# Nanobody variants against a putative endonuclease

The target was a putative endonuclease from the Rhizobium/Agrobacterium group.

Target sequence: MKGYVYILASKRNGTLYTGVTSDLPGRLFEHQNELTPGFTSRYGVKTLVWFDEYDLVTTAITREKTIKKWPRQWKLNLIEENNPEWEDISWHLMGL

Starting nanobody, numbered sequentially along its chain: QVQLQESGGGLVQPGGSLRLSCAASGFTFSTFYMSWVRQAPGEGREWVSRISMRGGVTYYADSVKGRFTIARDNVKNTLYLLMDSLKSDDTAVYYCARETWGRIPETGYDYWGQGTQVTVSS

Predicted complex (target, then binder):
């Protein structure tokens, strides 16, 4: 079962949330519509700004734990390397 | 400045094999999805294969499944396409392409290599 590690942001250089899921489109729908109470709904953290895919969700969980421990600047660098404008990249999940 | 440089193309008989390489520089290679795209004479560009940032997930066009293998080496900043069981229909210029995630050009790729020619003929 494939896994995803992802980062949500409230805005450019805003509040960040690092997550892991086996179903990123479904989980993103929940975050963007605030269907699950929690950190992202309380702070408006719902724009997908970075993700990567893993062939096993267990590998993704390990990677997510690693990224969560990173200094904030490392997470900012990660996002800006391929998304310097902090655009919503959820469109990469739609039908491709 | 971003550069992608393909190599490894050539003339090969049907049923043969080739290994294409794409040397990447000027950016953090390991944080981009990468693709191979090919263009046969007189045709549009055809997506061939795609690989995730850390190489764990790969995608293939139906026309190449089971014959081609995409791989990457994030230490050497190099993308690969291993092509087996080549057919005349595989004759094309093969391009390495970097997937863009920000404000997207119409193709979904912001940088391309110059291409390497693969010719499959008896």
């Amino acid at each position: 079962m494939k896994g995803y590690v992802y980062i949500l942001a409230s805005k450019r250089n805003g509040t960040l949330y690092t997550g892991v899921t086996s179903d990123l489109p479904g989980r993103l729908f929940e975050h963007q519509n605030e269907l699950t109470p929690g950190f992202t709904s309380r702070y408006g953290v719902k724009t997908l700004v970075w993700f990567d895919e893993y062939d096993l969700v267990t590998t993704a969980i390990t990677r997510e734990k690693t990224i969560k421990k990173w200094p904030r600047q490392w997470k900012l660098n990660l996002i800006e390397e391929n998304n310097p404008e902090w655009e919503d990249i959820s469109w990469h999940l739609m039908g491709l | 400045q971003v550069q992608l440089q393909e190599s490894g193309g050539g003339l090969v008989q049907p049923g043969g094999s080739l290994r294409l390489s794409c040397a990447a520089s000027g950016f953090t290679f390991s944080t981009f999805y990468m693709s191979w795209v090919r263009q046969a004479p007189g045709e549009g560009r055809e997506w061939v294969s795609r690989i995730s940032m850390r190489g764990g997930v790969t995608y293939y066009a139906d026309s190449v499944k089971g014959r081609f293998t995409i791989a990457r080496d994030n230490v050497k900043n190099t993308l690969y396409l291993l092509m087996d069981s080549l057919k005349s229909d595989d004759t094309a210029v093969y391009y390495c392409a970097r997937e863009t995630w920000g404000r997207i050009p119409e193709t979904g790729y912001d940088y391309w290599g110059q291409g390497t020619q693969v010719t499959v003929s008896s």

Every structure and effect described here was computed, and none rests on a binding measurement.

## Trp101Phe + Thr107Asp

Trp101Phe + Thr107Asp, both in the binder's CDR3 loop, was predicted to be highly beneficial and became the best design so far. The starting nanobody could not be placed reliably on the target. In the mutant, Phe101 nestled among target Trp50, Phe51, Asn82, Asn83, Ile89 and His92, and its backbone hydrogen-bonded to Asn82 and His92. Binder Asp107 made no lasting contact. The smaller ring plausibly fitted this partly hydrophobic pocket better, although neither edit was tested alone. Both were carried forward.

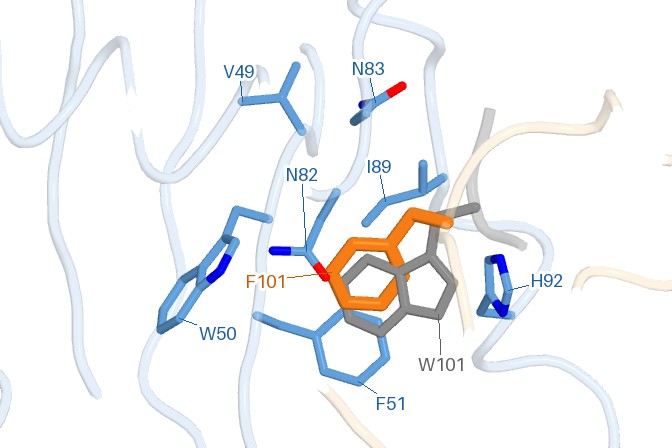
Trp101Phe, with the old side chain gray, the new one orange, and target residues including Trp50, Phe51 and His92 blue. In every panel, a dashed line is a polar contact in that particular model; the text goes by what most predictions agree on, which may be fewer bonds.

## Thr28Asn + Ser52Phe

Thr28Asn + Ser52Phe was expected to hurt badly and was dropped. Thr28 in CDR1 had only grazed target Glu81, as Ser52 in CDR2 had target Asp52 and Glu53. The mutant had no dependable binding orientation. Light contact need not mean spare room, and a phenyl ring may have crowded the acidic strand.

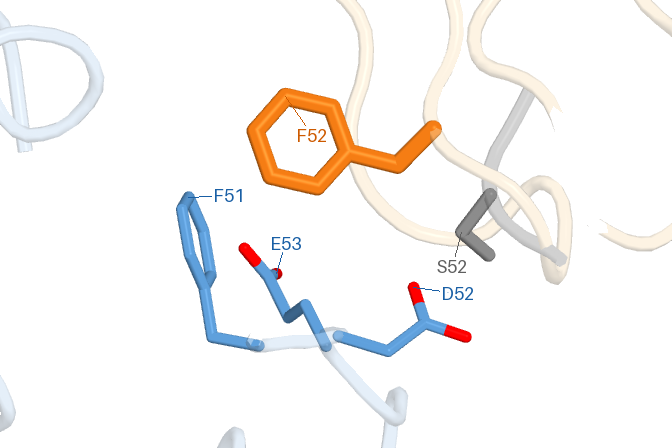
Ser52Phe beside target Phe51, Asp52 and Glu53.

## Phe32Lys + Ser52His

Phe32Lys + Ser52His was predicted to be strongly deleterious and was not kept. Phe32 in CDR1 had rested against target Glu81 and Asn82, but now no convincing complex formed. Lysine might seem a good partner for glutamate, yet it lacks the ring's broad packing surface. Histidine also added bulk at binder position 52.

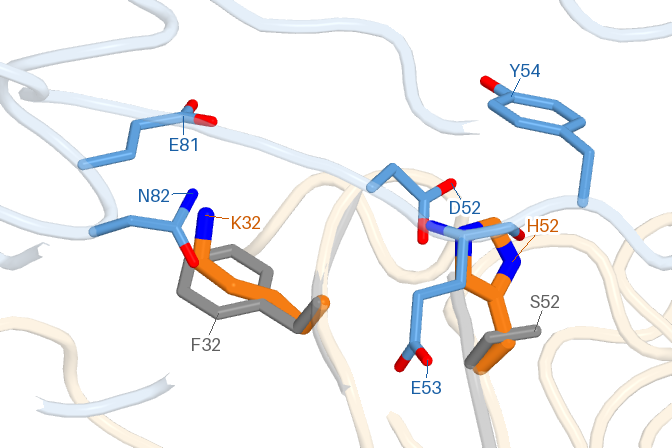
Phe32Lys + Ser52His, overlaid on the earlier pose, with target Asp52, Glu53, Glu81 and Asn82.

## Val57Lys + Gly102Asn

Val57Lys + Gly102Asn was set aside, as it was expected to hurt greatly. Val57 in CDR2 had lain against target Lys2, Glu53 and Tyr54, while Gly102 in CDR3 had brushed target Asn82, Asn83, Glu87 and Trp91. The mutant's placement was uncertain. Repulsion from target Lys2 or loss of glycine's backbone freedom could have been responsible.

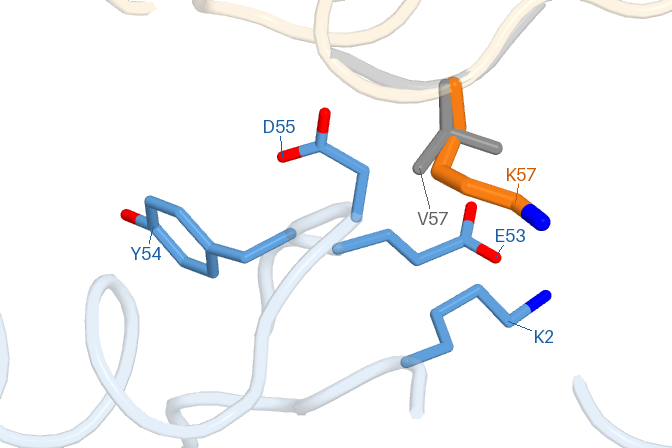
Val57Lys, overlaid on the earlier pose, with target Lys2, Glu53 and Tyr54.

## Tyr33Asp + Ser52Gly

Tyr33Asp + Ser52Gly, predicted to be very deleterious, was discarded. Tyr33 in CDR1 had covered target Asp52 and Glu53, hydrogen-bonding to the latter's backbone and side chain. No clear docking remained. Aspartate probably set a short, negative side chain against an already negative surface, though the new glycine may also have loosened CDR2.

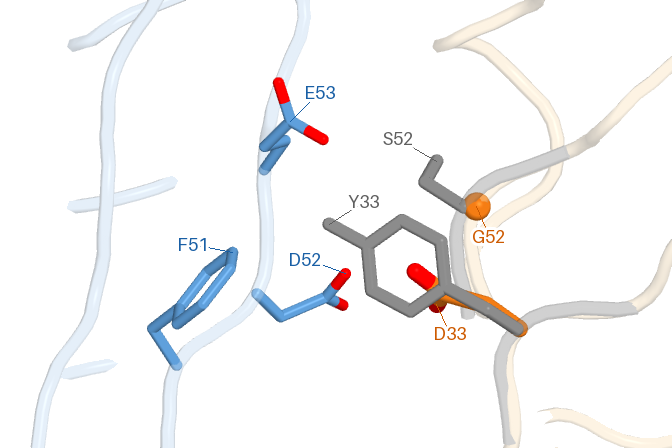
Tyr33Asp + Ser52Gly, overlaid on the earlier pose, with target Phe51, Asp52 and Glu53.

## Tyr59Ala + Arg98Asn

Tyr59Ala + Arg98Asn was expected to hurt severely and was rejected. Tyr59 in CDR2 had hydrogen-bonded to target Lys2 and Glu53, whereas Arg98 in CDR3 had only just reached target Glu81. Alanine cannot replace tyrosine's reach or hydroxyl, which may explain why the mutant found no settled position.

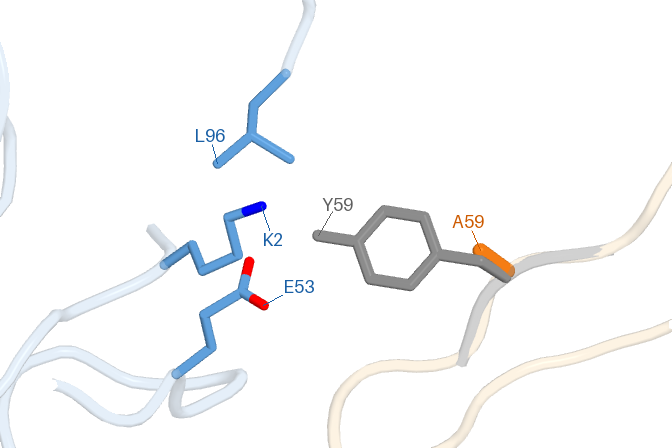
Tyr59Ala, overlaid on the earlier pose, with target Lys2 and Glu53.

## Met53His + Glu99Thr

For Met53His + Glu99Thr the prediction was strongly deleterious, so neither edit stayed. Met53 in CDR2 had pressed against target Trp50 and Asp52, with a backbone hydrogen bond to Asp52. Glu99 in CDR3 had skimmed target Asn82. The mutant's interface was undefined, perhaps because a rigid, polar ring could not follow the surface as flexible methionine had.

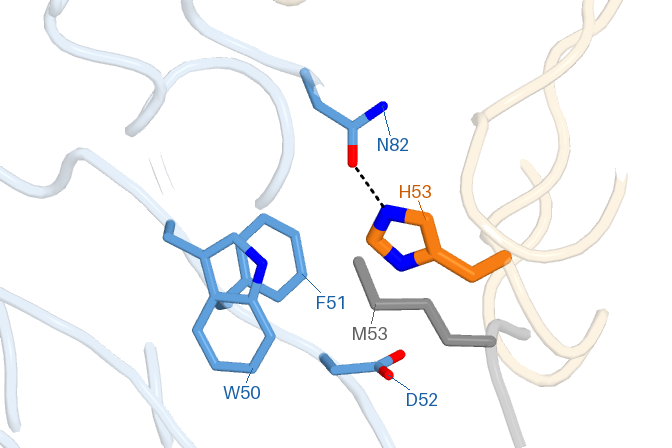
Met53His near target Trp50, Phe51 and Asp52.

## Phe101Tyr + Gly102Ser

Phe101Tyr + Gly102Ser was expected to hurt substantially and was not retained. This mutant still docked. Binder Tyr101 gained a hydrogen bond to the backbone of target Phe51, but gave up packing with Trp50 and Phe51 and the backbone bonds to Asn82 and His92. Binder Ser102 made only glancing contacts.

Elsewhere, binder Thr28 settled against target Glu81, but binder Thr31 lost its hold on target Leu78 and Glu81, and binder Tyr33 left target Asp52. The added hydroxyls may have shifted the whole nanobody. A new hydrogen bond has to be weighed against what it displaces.

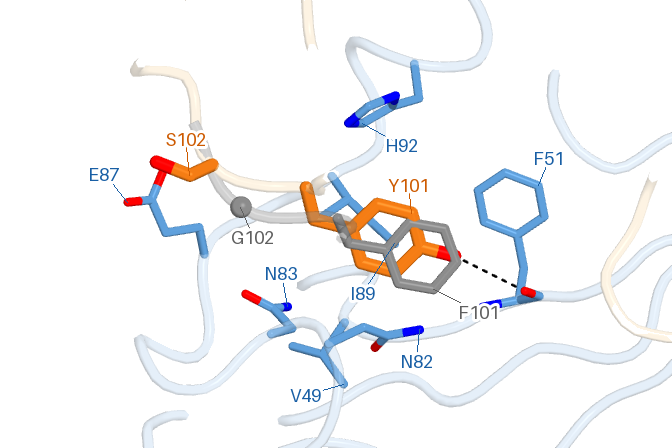
Phe101Tyr + Gly102Ser among target Phe51, Asn82, Glu87, Ile89 and His92.

## Thr31Ala + Glu99Phe

Thr31Ala + Glu99Phe was predicted to be highly deleterious and was dropped. Thr31 in CDR1 had leaned on target Leu78 and hydrogen-bonded to Glu81 and, through its own backbone, Asn82. No reliable complex emerged. Alanine removed the hydroxyl facing this helix, while phenylalanine may have disturbed the base of CDR3.

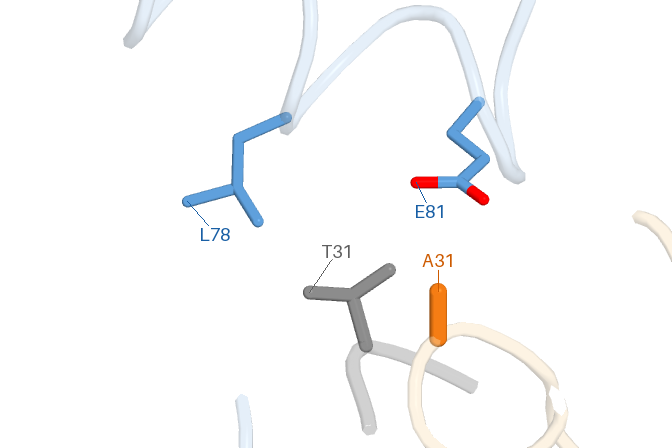
Thr31Ala beside target Leu78 and Glu81.

## Ser52Asn + Met53Val

Ser52Asn + Met53Val, expected to hurt greatly, went no further. Both binder positions had faced the target strand around Asp52, and the mutant could not be positioned with confidence. Short, branched valine may have failed to reach target Trp50, or asparagine may have been too large for serine's place.

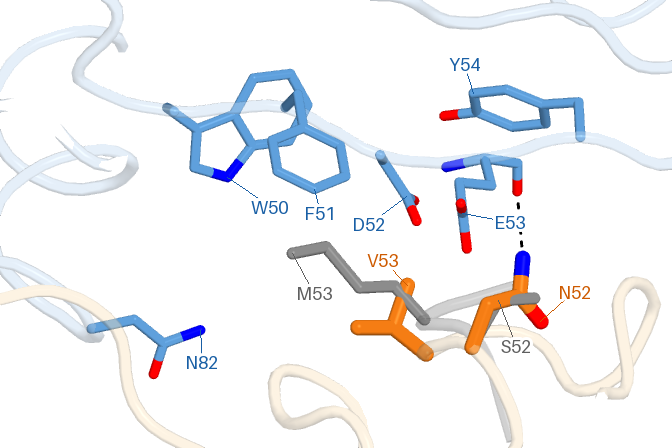
Ser52Asn + Met53Val along target Trp50, Asp52 and Glu53.

## Arg103Ile

Arg103Ile alone was predicted to be strongly deleterious, so arginine stayed. This CDR3 residue had lain against target Glu87 and Trp91, forming a salt bridge and a backbone hydrogen bond with Glu87. With isoleucine, the docking became unreliable. The site seemed to favor a long, positive side chain over a merely hydrophobic one.

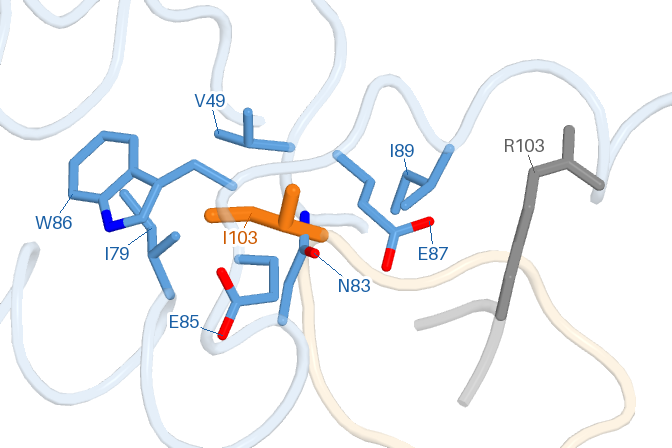
Arg103Ile, overlaid on the earlier pose, with target Glu85, Trp86, Glu87 and Ile89.

## Val57Met

Val57Met was expected to help, and the mutant became the best design so far. Binder Met57 kept valine's contact with target Glu53 and Tyr54 and exchanged Lys2 for Asp55. Nearby, binder Ser52 and Gly56 gained hydrogen bonds to the backbones of target Glu53 and Asp55, respectively, and binder Arg54 met target Arg63. The longer side chain may have seated CDR2 better along the strand.

In exchange, binder Thr100 lost its hydrogen bond to the backbone of target Asn82, and binder Arg103 lost its packing and salt bridge with target Glu87. That salt bridge was apparently dispensable.

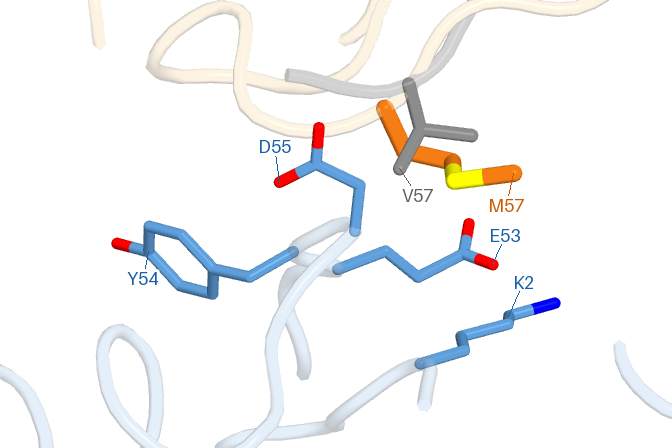
Val57Met with target Lys2, Glu53, Tyr54 and Asp55.

## Gly56Val + Gly102Glu

Gly56Val + Gly102Glu was predicted to be severely deleterious and was discarded. Binder Gly56 had bonded backbone to backbone with target Asp55, and binder Gly102 had lightly touched target Asn82, Glu87 and Trp91. The mutant lacked a clear binding mode. Valine may have distorted CDR2, or target Glu87 may have repelled the new glutamate.

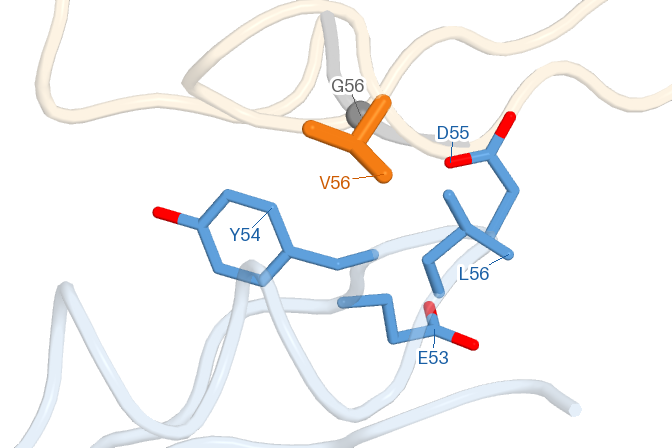
Gly56Val, overlaid on the earlier pose, with target Tyr54 and Asp55.

## Met53Ala + Phe101Leu

Met53Ala + Phe101Leu was expected to hurt badly and was not kept. Both original side chains had rested on target Trp50, with Phe101 also filling the neighboring pocket. Shrinking them together probably removed too much hydrophobic contact, and no trustworthy placement remained.

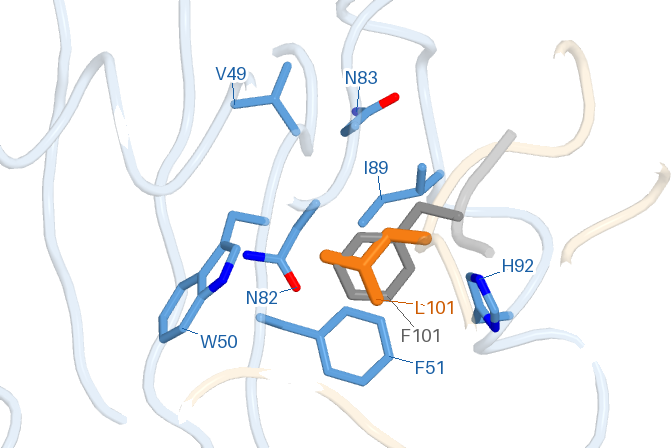
Phe101Leu among target Trp50, Phe51, Ile89 and His92.

## Gly102Phe

By itself, Gly102Phe was predicted to be very deleterious, so glycine was retained. Its contacts with target Asn82, Glu87 and Trp91 had been faint, yet replacing it left the complex unresolved. Mutants carrying asparagine, serine or glutamate here had also fared poorly, albeit alongside other edits. This suggested a need for glycine's small size or backbone flexibility.

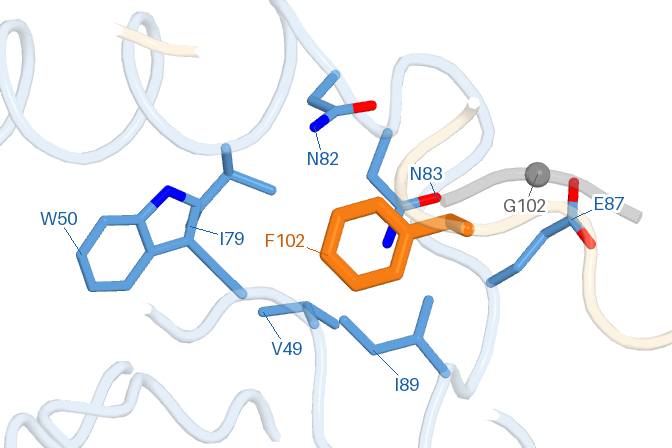
Gly102Phe, overlaid on the earlier pose, with target Asn82, Asn83 and Glu87.

## Thr31Leu + Met53Tyr

Thr31Leu + Met53Tyr was expected to hurt greatly and was rejected. Leucine could not reproduce threonine's hydrogen bond to target Glu81, and tyrosine put a rigid ring where methionine had fitted against target Trp50 and Asp52. Either could explain why the mutant did not dock convincingly.

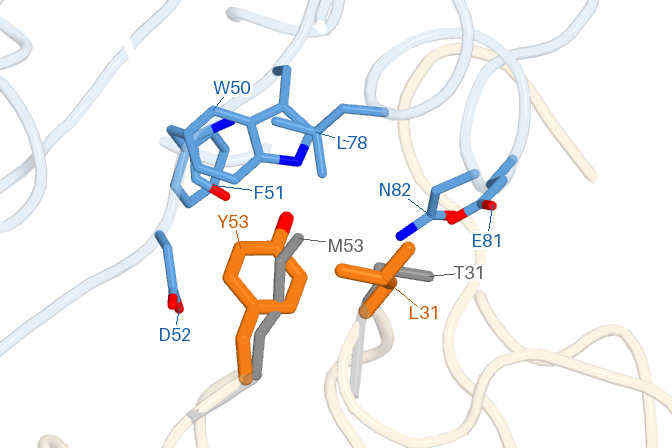
Thr31Leu + Met53Tyr, overlaid on the earlier pose, with target Trp50, Asp52, Leu78 and Glu81.

## Thr31Asn + Arg103Lys

Thr31Asn + Arg103Lys was predicted to be beneficial, and both edits entered the best design so far. Binder Asn31 preserved threonine's contacts with target Leu78, Glu81 and Asn82, and added hydrogen bonds to Trp50 and the Leu78 backbone. An amide offers separate donor and acceptor groups, which plausibly suited this spot between helix and strand.

Binder Lys103 kept the positive charge, the backbone bond to target Glu87 and the contact with Trp91, and restored packing against Glu87. The contributions of the two edits could not be separated.

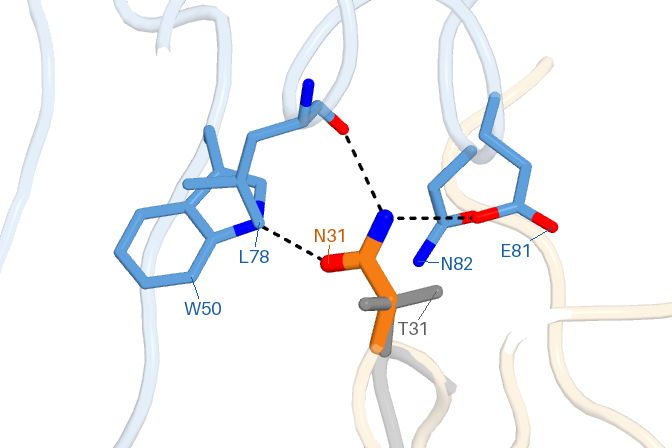
Thr31Asn with target Trp50, Leu78, Glu81 and Asn82.

## Tyr59His + Lys103Tyr

Tyr59His + Lys103Tyr was dropped after a strongly deleterious prediction. The mutant's orientation was uncertain. Histidine may have been too short for the hydrogen bonds that binder Tyr59 had made to target Lys2 and Glu53. Tyrosine at 103, like isoleucine before it, removed the positive charge beside target Glu87.

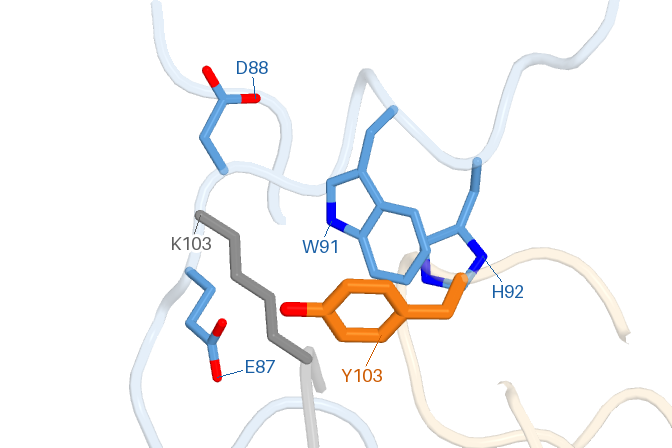
Lys103Tyr, overlaid on the earlier pose, with target Glu87, Asp88 and Trp91.

## Thr28His + Met57Val

Thr28His + Met57Val was predicted to be roughly neutral and was not adopted. Binder His28 hydrogen-bonded to target Glu81 and lay against it, but lacked threonine's backbone bond, and binder Val57 no longer reached target Asp55. Binder Thr100 regained its bond to target Asn82, while binder Asn31 lost its bonds to target Trp50 and Leu78, and binder Arg50 its salt bridge to target Glu53. These contacts did not readily explain the even result, though histidine may have offset the return to valine.

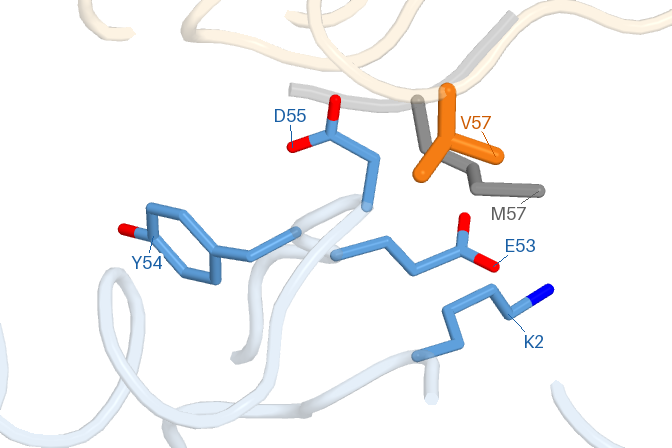
Met57Val with target Lys2, Glu53, Tyr54 and Asp55.

## The resulting design and the target's preferences

The best design overall carried Thr31Asn + Val57Met + Trp101Phe + Arg103Lys + Thr107Asp. Together these edits were expected to help greatly relative to the start, and the interface was modelled with confidence.

Final sequence: QVQLQESGGGLVQPGGSLRLSCAASGFTFSNFYMSWVRQAPGEGREWVSRISMRGGMTYYADSVKGRFTIARDNVKNTLYLLMDSLKSDDTAVYYCARETFGKIPEDGYDYWGQGTQVTVSS

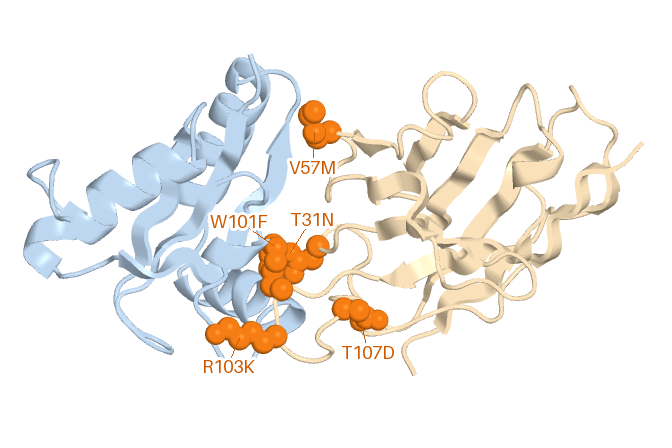
The whole final complex, with the target pale blue, the binder pale orange and side chains that differ from the start as orange spheres.

In CDR3, the predictions favored phenylalanine at 101 for the target pocket lined by Trp50, Phe51, Ile89 and His92, glycine at 102, and a long, positive side chain at 103 beside target Glu87 and Trp91. In CDR1, they favored a compact hydrogen-bonding residue at 31 and a phenyl ring at 32, against the target helix bearing Leu78, Glu81 and Asn82.

Along the target stretch from Trp50 to Asp55, the preferred binder had tyrosines at 33 and 59 to hydrogen-bond with Glu53, flexible methionines at 53 and 57 for packing, and small Ser52 and Gly56 next to the target backbone. Many of these preferences rested on paired edits and were therefore tentative.

The predictions argued against replacing binder glycines 56 and 102, adding bulk at 52, placing a negative charge at 33, removing the positive charge at 103, or changing the shapes of Met53 and Phe101.